# A minibinder on the strand edge of EV698_0134

The binder covered an exposed β-strand of the UPF0102 protein EV698_0134, from Pseudomonadota, along with a charged helix on one side and loops on the other. Every structure and change in binding described here was computed from predicted interfaces, not measured.

Target sequence: MSQTSQDKGAAAEEDALRYLQREGLRLRARNFRIRRGEIDLIMEDSGEIVFVEVRARTPSRFGDGIDSITSAKKRRLIAAAKAWLQRQRNEPMTRFDVIAVTPGSHQVEWIRDAFHADE

Starting 64-residue binder: MEGLAARGRALAEEVLRQFLDDHGVSAREISDVNARVYLDRDGYRINVSFRWRGKTVELDAPLP

Computed backbone of the complex, before any changes:
């Protein structure tokens, strides 16, 4: 079972990237990591920087929704986002999105602006 | 045989119902529902967008 989560994550990330690019977003970075956090995808949407958490969705009636991101995961996302922004020479508008992808079926659930940094 | 638009509407209703069920969401909590059928490299797809809890949600699935 442990190998399944890594495999699902890689497939889900690729599907999410393809979908977001189809929707007109431009890739800025993948798998950005610092000691205390990571971001799966950093995209640009009409000048807004979008920090994207990608989830592999397992078909299930319980708890697999994209709105169930933990406070610990939010903190890791926020930490990485701040680090990435400090490397930029501008101060863009930003948001955090969550996208869940069912590998194999290529079904997508995309919640735009899923949480704010001060939540 | 149902046409593309009819199949698209049926799938849109199904994917929306699945989202509501998966998240324990009432239909009264969503608004501005829009569905579209479009062609991608691998065939037709359905996209359903709506507002939920102050957010924009998009559901996207292959349309066989």
């Amino acid at each position: 079972m442990s190998q399944t989560s890594q495999d699902k994550g890689a497939a889900a990330e690729e599907d999410a990237l393809r979908y977001l690019q189809r929707e007109g977003l431009r890739l800025r970075a993948r798998n950005f990591r610092i000691r205390r956090g990571e971001i799966d995808l950093i995209m640009e949407d009409s000048g807004e920087i979008v920090f994207v958490e990608v989830r592999a969705r397992t078909p299930s009636r319980f708890g697999d929704g994209i709105d169930s991101i933990t406070s610990a995961k939010k903190r890791r996302l926020i930490a990485a986002a701040k680090a990435w922004l400090q490397r930029q020479r501008n101060e863009p508008m930003t948001r955090f999105d969550v996208i869940a992808v069912t590998p194999g079926s290529h079904q997508v659930e995309w919640i735009r602006d899923a949480f704010h940094a001060d939540e | 045989m149902e046409g593309l638009a009819a199949r698209g509407r049926a799938l849109a209703e199904e994917v929306l119902r699945q989202f509501l069920d998966d998240h324990g969401v009432s239909a009264r909590e969503i608004s501005d529902v829009n569905a579209r059928v479009y062609l991608d490299r691998d065939g037709y797809r359905i996209n359903v967008s709506f507002r939920w809890r102050g957010k924009t949600v998009e559901l996207d699935a292959p349309l066989p």

The binder's third strand paired with the target's through backbone hydrogen bonds to target Val108, Trp110 and Arg112. Its first two strands faced target Tyr19, Arg22 and Glu23, while its helix lay near target Arg57 and Glu109. Each trial was compared with the baseline, the best design up to that point, and only edits from higher-ranking trials were carried forward.

## The paired strand and its flanks

Trial 1 combined Asp22Arg, Asp32Glu and Glu58Asp, and ranked higher, becoming the baseline. Binder residue 22 traded a salt bridge with target Arg57 for one with target Glu109, though it now lay against Arg57's like charge. The shorter residue 58 lost a hydrogen bond to target Tyr19 but escaped the negative charge of target Glu23. Loop residue 32 made no lasting target contact. No single edit could be credited.

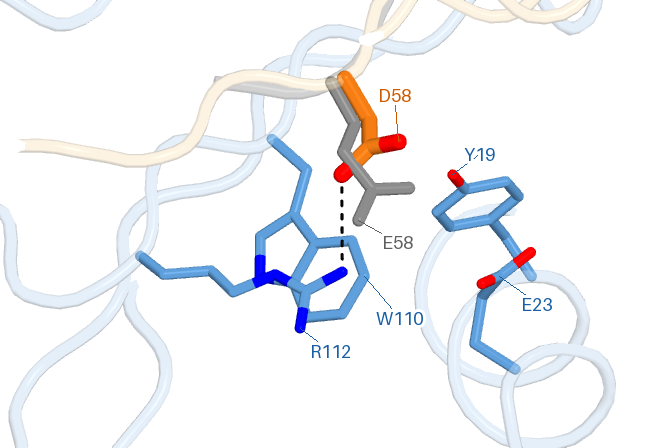
Glu58Asp, with the old side chain in gray, the new in orange, and target Tyr19, Glu23, Trp110 and Arg112 in blue. Only one of the repeated predictions is pictured each time, with dashes for its possible hydrogen bonds; a bond that most other predictions lack is treated as absent in the text.

Trial 2, Asp58Val, brought a predicted gain and was kept. This strand position gave up its salt bridge to target Arg112 but still lay against target Trp110, backbone hydrogen bond intact, and binder Asp60 gained a hydrogen bond to target Tyr19. Valine is compact, nonpolar and favors β-strands, which may have mattered more than the charge pair.

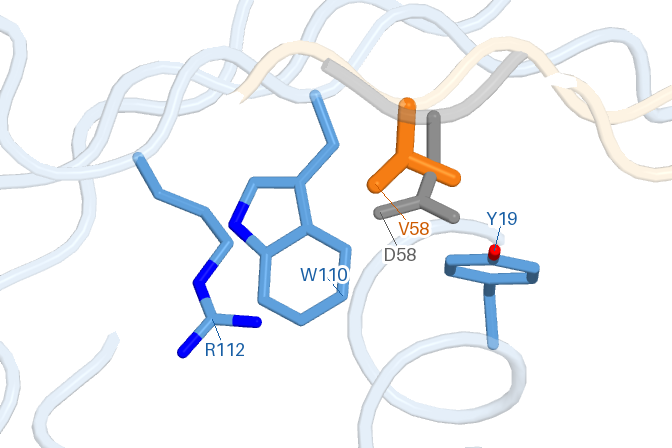
Asp58Val beside target Tyr19, Trp110 and Arg112.

Trial 3, Ala10Arg with Asn47Arg, was predicted to bind better, and both edits joined the baseline. On the binder's second strand, residue 47 exchanged a hydrogen bond to target Tyr19 for a salt bridge to target Glu23. Helix residue 10 had no stable target contact, making the new bridge the likelier cause, though it was not tested alone.

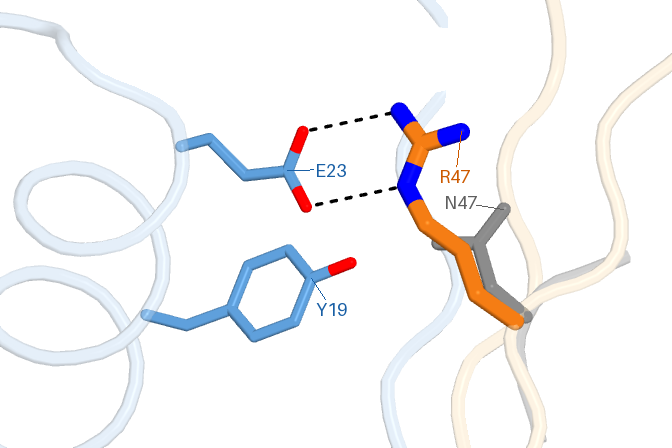
Asn47Arg with target Tyr19 and Glu23.

Trial 4 made Val58Leu, Leu59Met and Ala61Leu along the third strand, and ranked far lower. The new leucines preserved contacts with target Trp110 and Gln107, but Met59 only grazed target Val108 and Glu109, whereas Leu59 had rested against Glu109. The binder shifted, meeting target Ile66 and loosening its contact with target Arg22. Together, the new side chains may have fitted the original pose poorly.

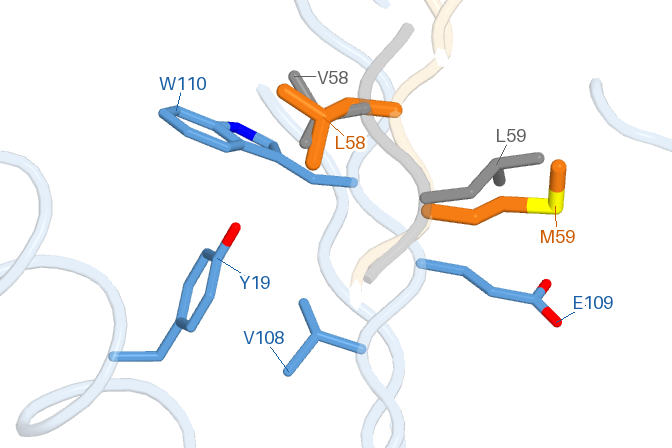
Val58Leu and Leu59Met near target Tyr19, Val108, Glu109 and Trp110.

## The binder's helix and the surrounding fold

Trial 5, Ser26Glu, left the ranking about the same and was not kept. Neither side chain at this loop position engaged the target consistently, so the added charge had no evident partner there.

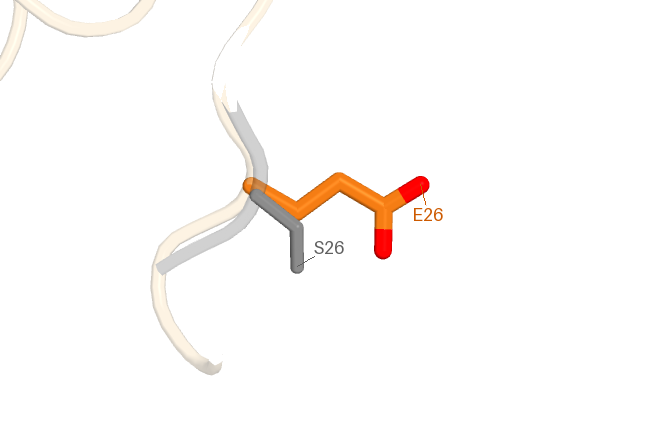
Ser26Glu, with no target residue close enough to draw.

Trial 6, Phe19Tyr, caused a large predicted loss. Phe19 of the binder's helix had leaned on target Glu109, and the variant could not be placed reliably on the target. Tyrosine adds only a hydroxyl, which may have been hard to accommodate, but there were no trustworthy new contacts to confirm this.

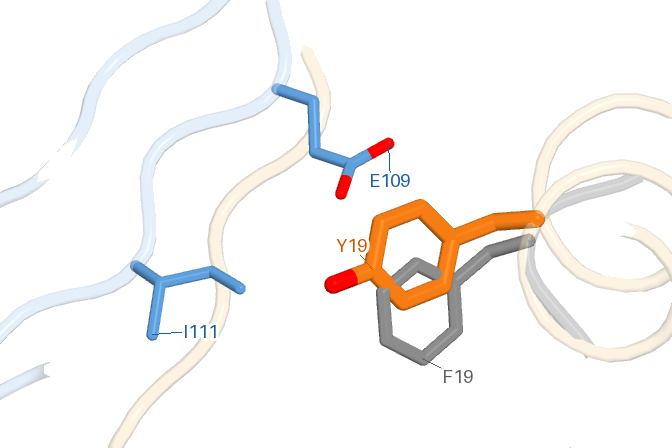
Phe19Tyr laid onto the earlier design's pose, with target Glu109 and Ile111.

Trial 7 paired Arg22Asn with Val58Tyr and was predicted to bind worse. Binder residue 22 left target Arg57 and Glu109 for target Phe62 and Gly63, hydrogen bonding to the Phe62 backbone. Binder Tyr58 reached target Arg112 as well as Trp110, while binder Asp40 no longer rested on target Arg22. The trial could not separate the two edits.

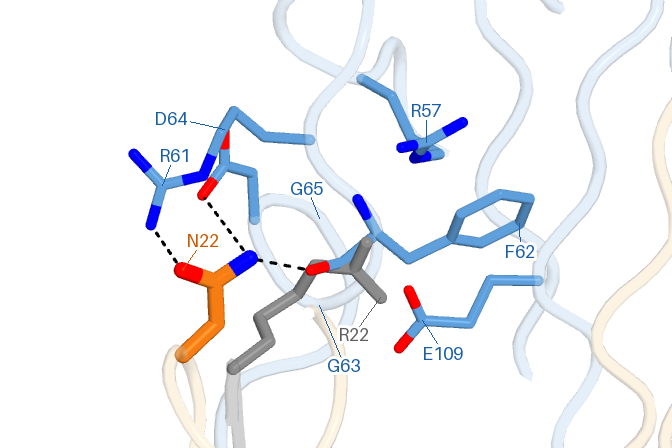
Arg22Asn among target Arg57, Phe62, Gly63 and Glu109.

Trial 8, Ile46Leu, made little predicted difference. This conservative swap on the second strand had no persistent target contact before or after, and isoleucine stayed.

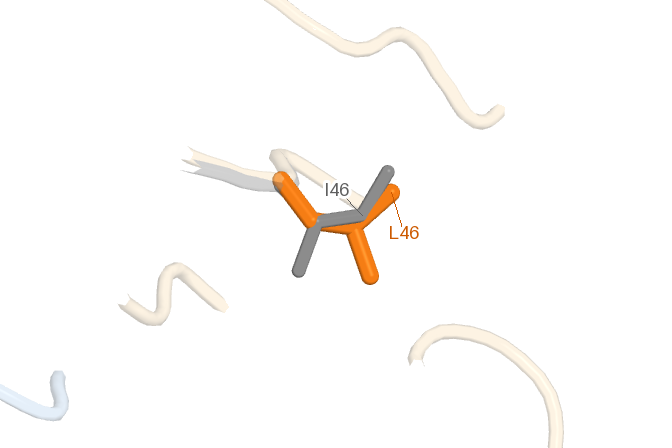
Ile46Leu, with no target residue within drawing range.

Trial 9, Phe19Trp with Tyr38Lys, ranked lower. The tryptophan maintained contact with target Glu109 and added a hydrogen bond to it. On the first strand, Lys38 formed a salt bridge to target Glu23, where Tyr38 had only brushed target Tyr19 and Arg22. These added bonds did not explain the loss, although polar groups pay a price for leaving water that new bonds do not always repay.

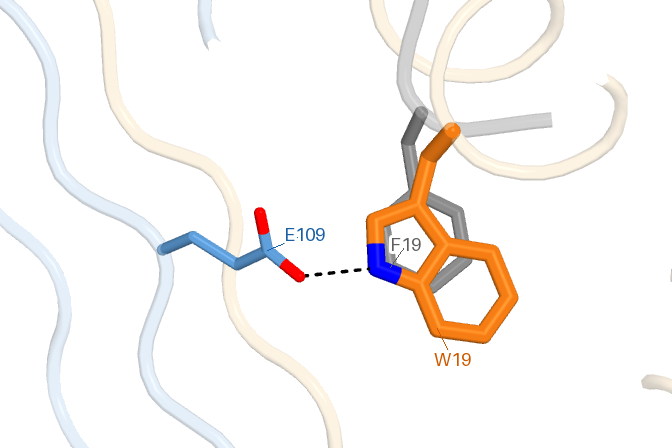
Phe19Trp next to target Glu109.

Trial 10, Arg22Trp, ranked about level with the baseline. The tryptophan lay against target Arg57 and Ser60, removing both the salt bridge to target Glu109 and the like-charge approach to Arg57. Those changes may have offset each other.

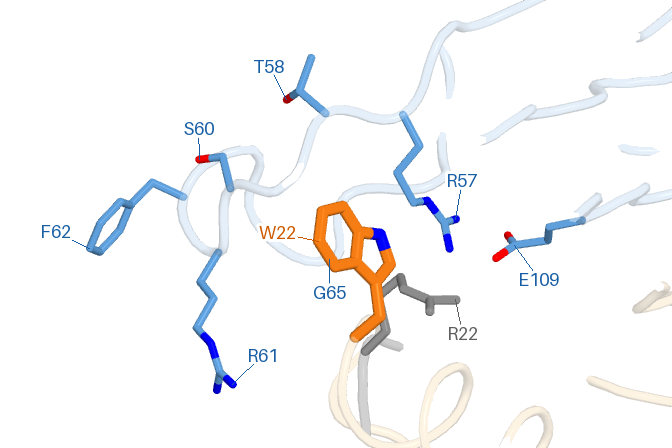
Arg22Trp with target residues including Arg57, Ser60 and Glu109.

## Side chains along the third strand

Trial 11, Thr56Lys, gave a predicted loss. The backbone hydrogen bond to target Arg112 survived, but lysine put a positive charge beside that arginine. Repulsion was a plausible cause, perhaps compounded by losing threonine's preference for strands.

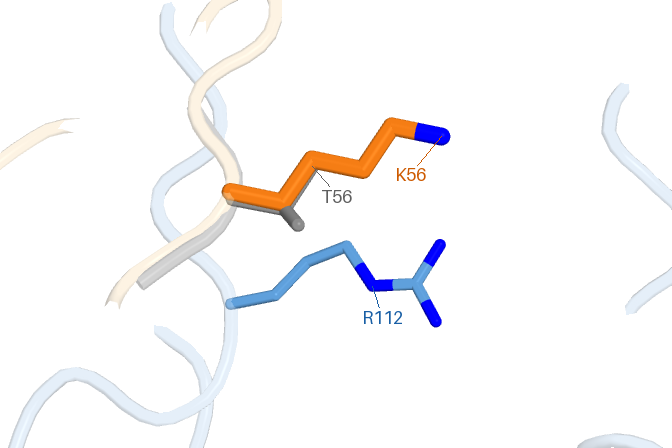
Thr56Lys beside target Arg112.

Trial 12, Leu59Glu, was predicted to bind far worse. The leucine had sat against target Glu109, and no dependable binding arrangement emerged without it. An acid there would probably repel Glu109 while also removing nonpolar packing.

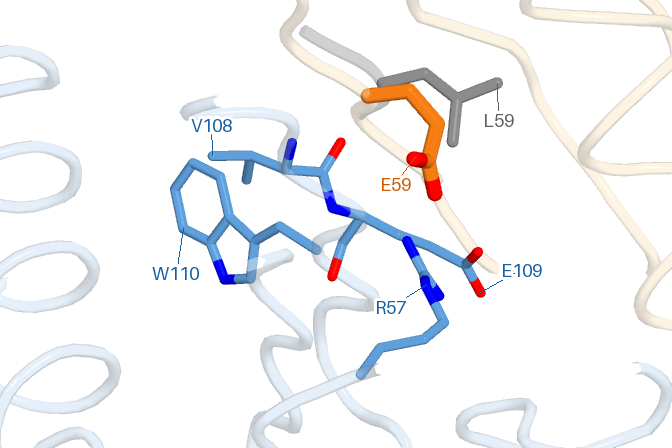
Leu59Glu laid onto the earlier design's pose, with target Arg57, Val108, Glu109 and Trp110.

## Loops, helix and sheet across the interface

Trial 13, Val25Ala, ranked higher and entered the baseline. Neither residue, in the loop after the binder's helix, held a stable contact with the target, so the contacts left this gain unexplained.

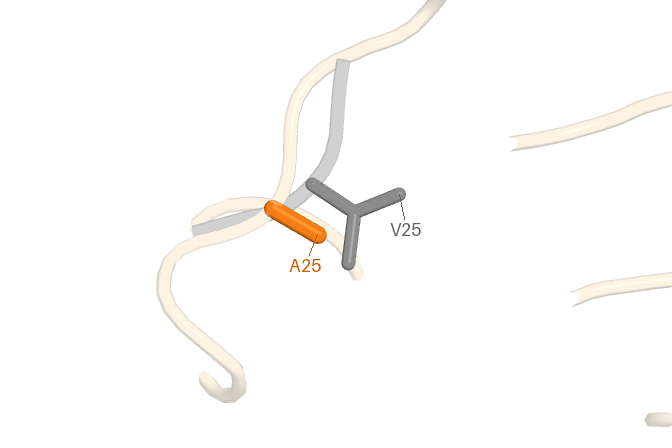
Val25Ala, with no target residue near enough to show.

Trial 14, Arg22Tyr, left predicted binding essentially unchanged. The side chain moved from target Arg57 and Glu109 to target Gly63, Asp64 and Asp67, hydrogen bonding to the last. Binder Val15 and Gln18 also picked up contacts around target Phe62. Perhaps balancing this, binder His23 lost its hydrogen bond to target Glu109, and binder Ala61 its contact with target Gln107.

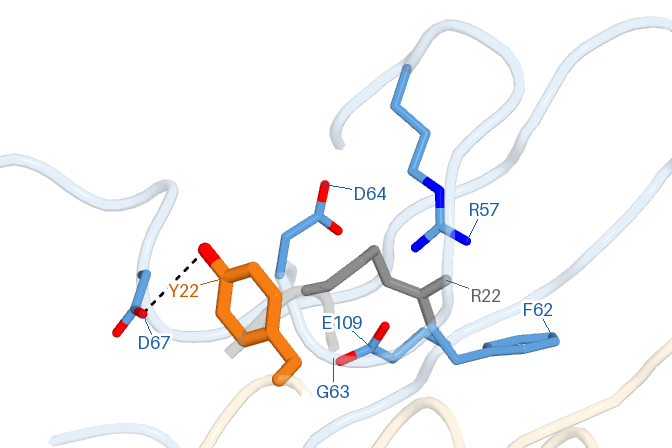
Arg22Tyr among target Arg57, Gly63, Asp64, Asp67 and Glu109.

Trial 15 combined Asp40Gly and Arg47His, for a large predicted loss. Glycine in the binder's loop removed the salt bridge to target Arg22. Histidine, shorter than arginine and usually neutral, lost the bridge to target Glu23 and only skimmed it and target Tyr19. Losing both charge pairs with the target helix probably mattered, in unknown proportions.

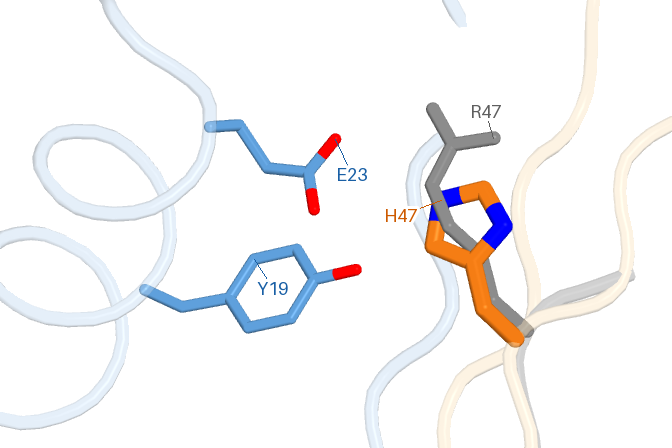
Arg47His near target Tyr19 and Glu23.

Trial 16, Val58Tyr with Pro62Gly, ranked lower. Tyr58 again added contact with target Arg112, while Gly62 hardly reached target Ser105, where proline had rested. Both trials containing Tyr58 lost ground, casting suspicion on its bulk, but glycine's flexibility could also have loosened the strand's end.

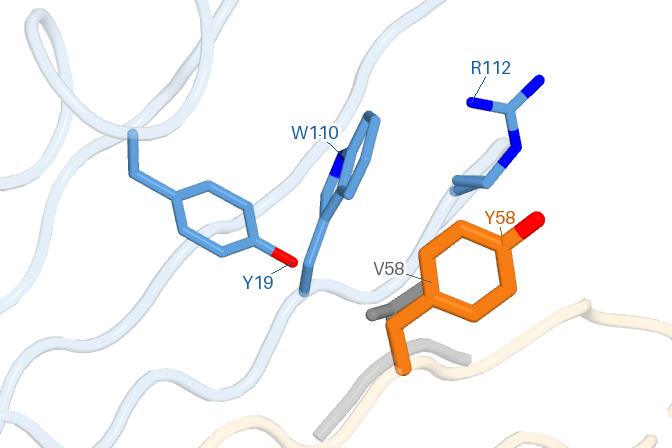
Val58Tyr with target Tyr19, Trp110 and Arg112.

Trial 17, Arg22His, produced no clear predicted change. Like tyrosine, histidine left target Arg57 and Glu109, here hydrogen bonding to target Asp67 and the Gly63 backbone, with the same gains and losses elsewhere. The position appeared to have several comparable ways of meeting the target.

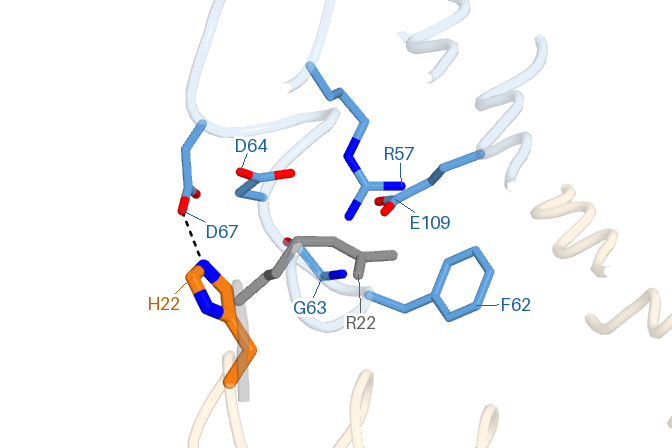
Arg22His among target Arg57, Gly63, Asp64, Asp67 and Glu109.

Trial 18, Phe19Tyr with Val57Pro, ranked far lower. The original residues had touched target Glu109 and Ile111 respectively, and the variant's placement was uncertain. Proline lacks a backbone amide hydrogen and tends to disrupt strands, but Phe19Tyr alone had already caused a large predicted loss, so proline's share was unknown.

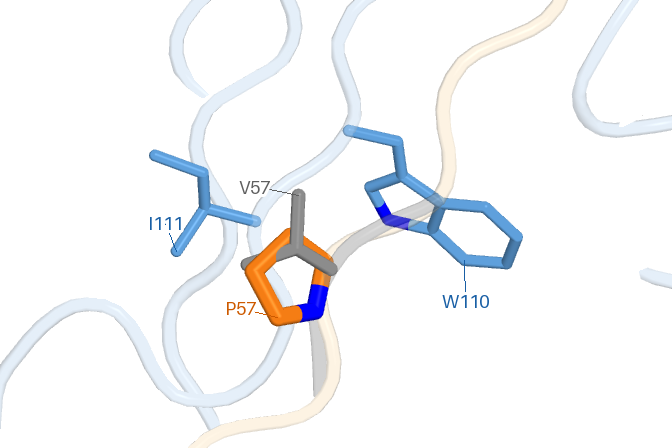
Val57Pro laid onto the earlier design's pose, with target Trp110 and Ile111.

## The whole interface

The best design came from trial 13 and carried Ala10Arg, Asp22Arg, Val25Ala, Asp32Glu, Asn47Arg and Glu58Val. It was predicted to bind far better than the start, with a confidently modelled interface.

Final sequence: MEGLAARGRRLAEEVLRQFLDRHGASAREISEVNARVYLDRDGYRIRVSFRWRGKTVVLDAPLP

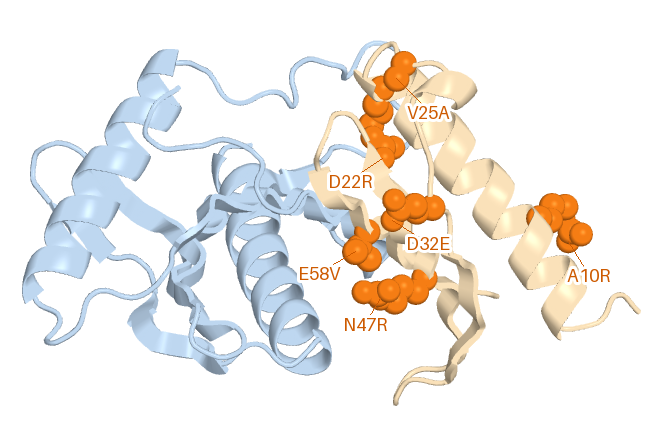
The final complex, with the target in pale blue, the binder in pale orange, and side chains that differ from the start as orange spheres.

The predictions favored a binder strand paired with target Val108 through Arg112, carrying threonine at 56, a compact valine at 58 and leucine at 59. On the binder's helix they favored phenylalanine at 19, while position 22 accepted arginine, tryptophan, tyrosine or histidine about equally. In the following loop, alanine was preferred to valine at 25. Against the target helix they appeared to favor complementary charges: binder Asp40 for target Arg22, and binder Arg47 for target Glu23.

Single edits argued against tyrosine at binder position 19 and against like charges along the strand, namely lysine at 56 and glutamate at 59. Combined edits argued, less specifically, against enlarging several third-strand side chains at once or giving up both salt bridges to the target helix.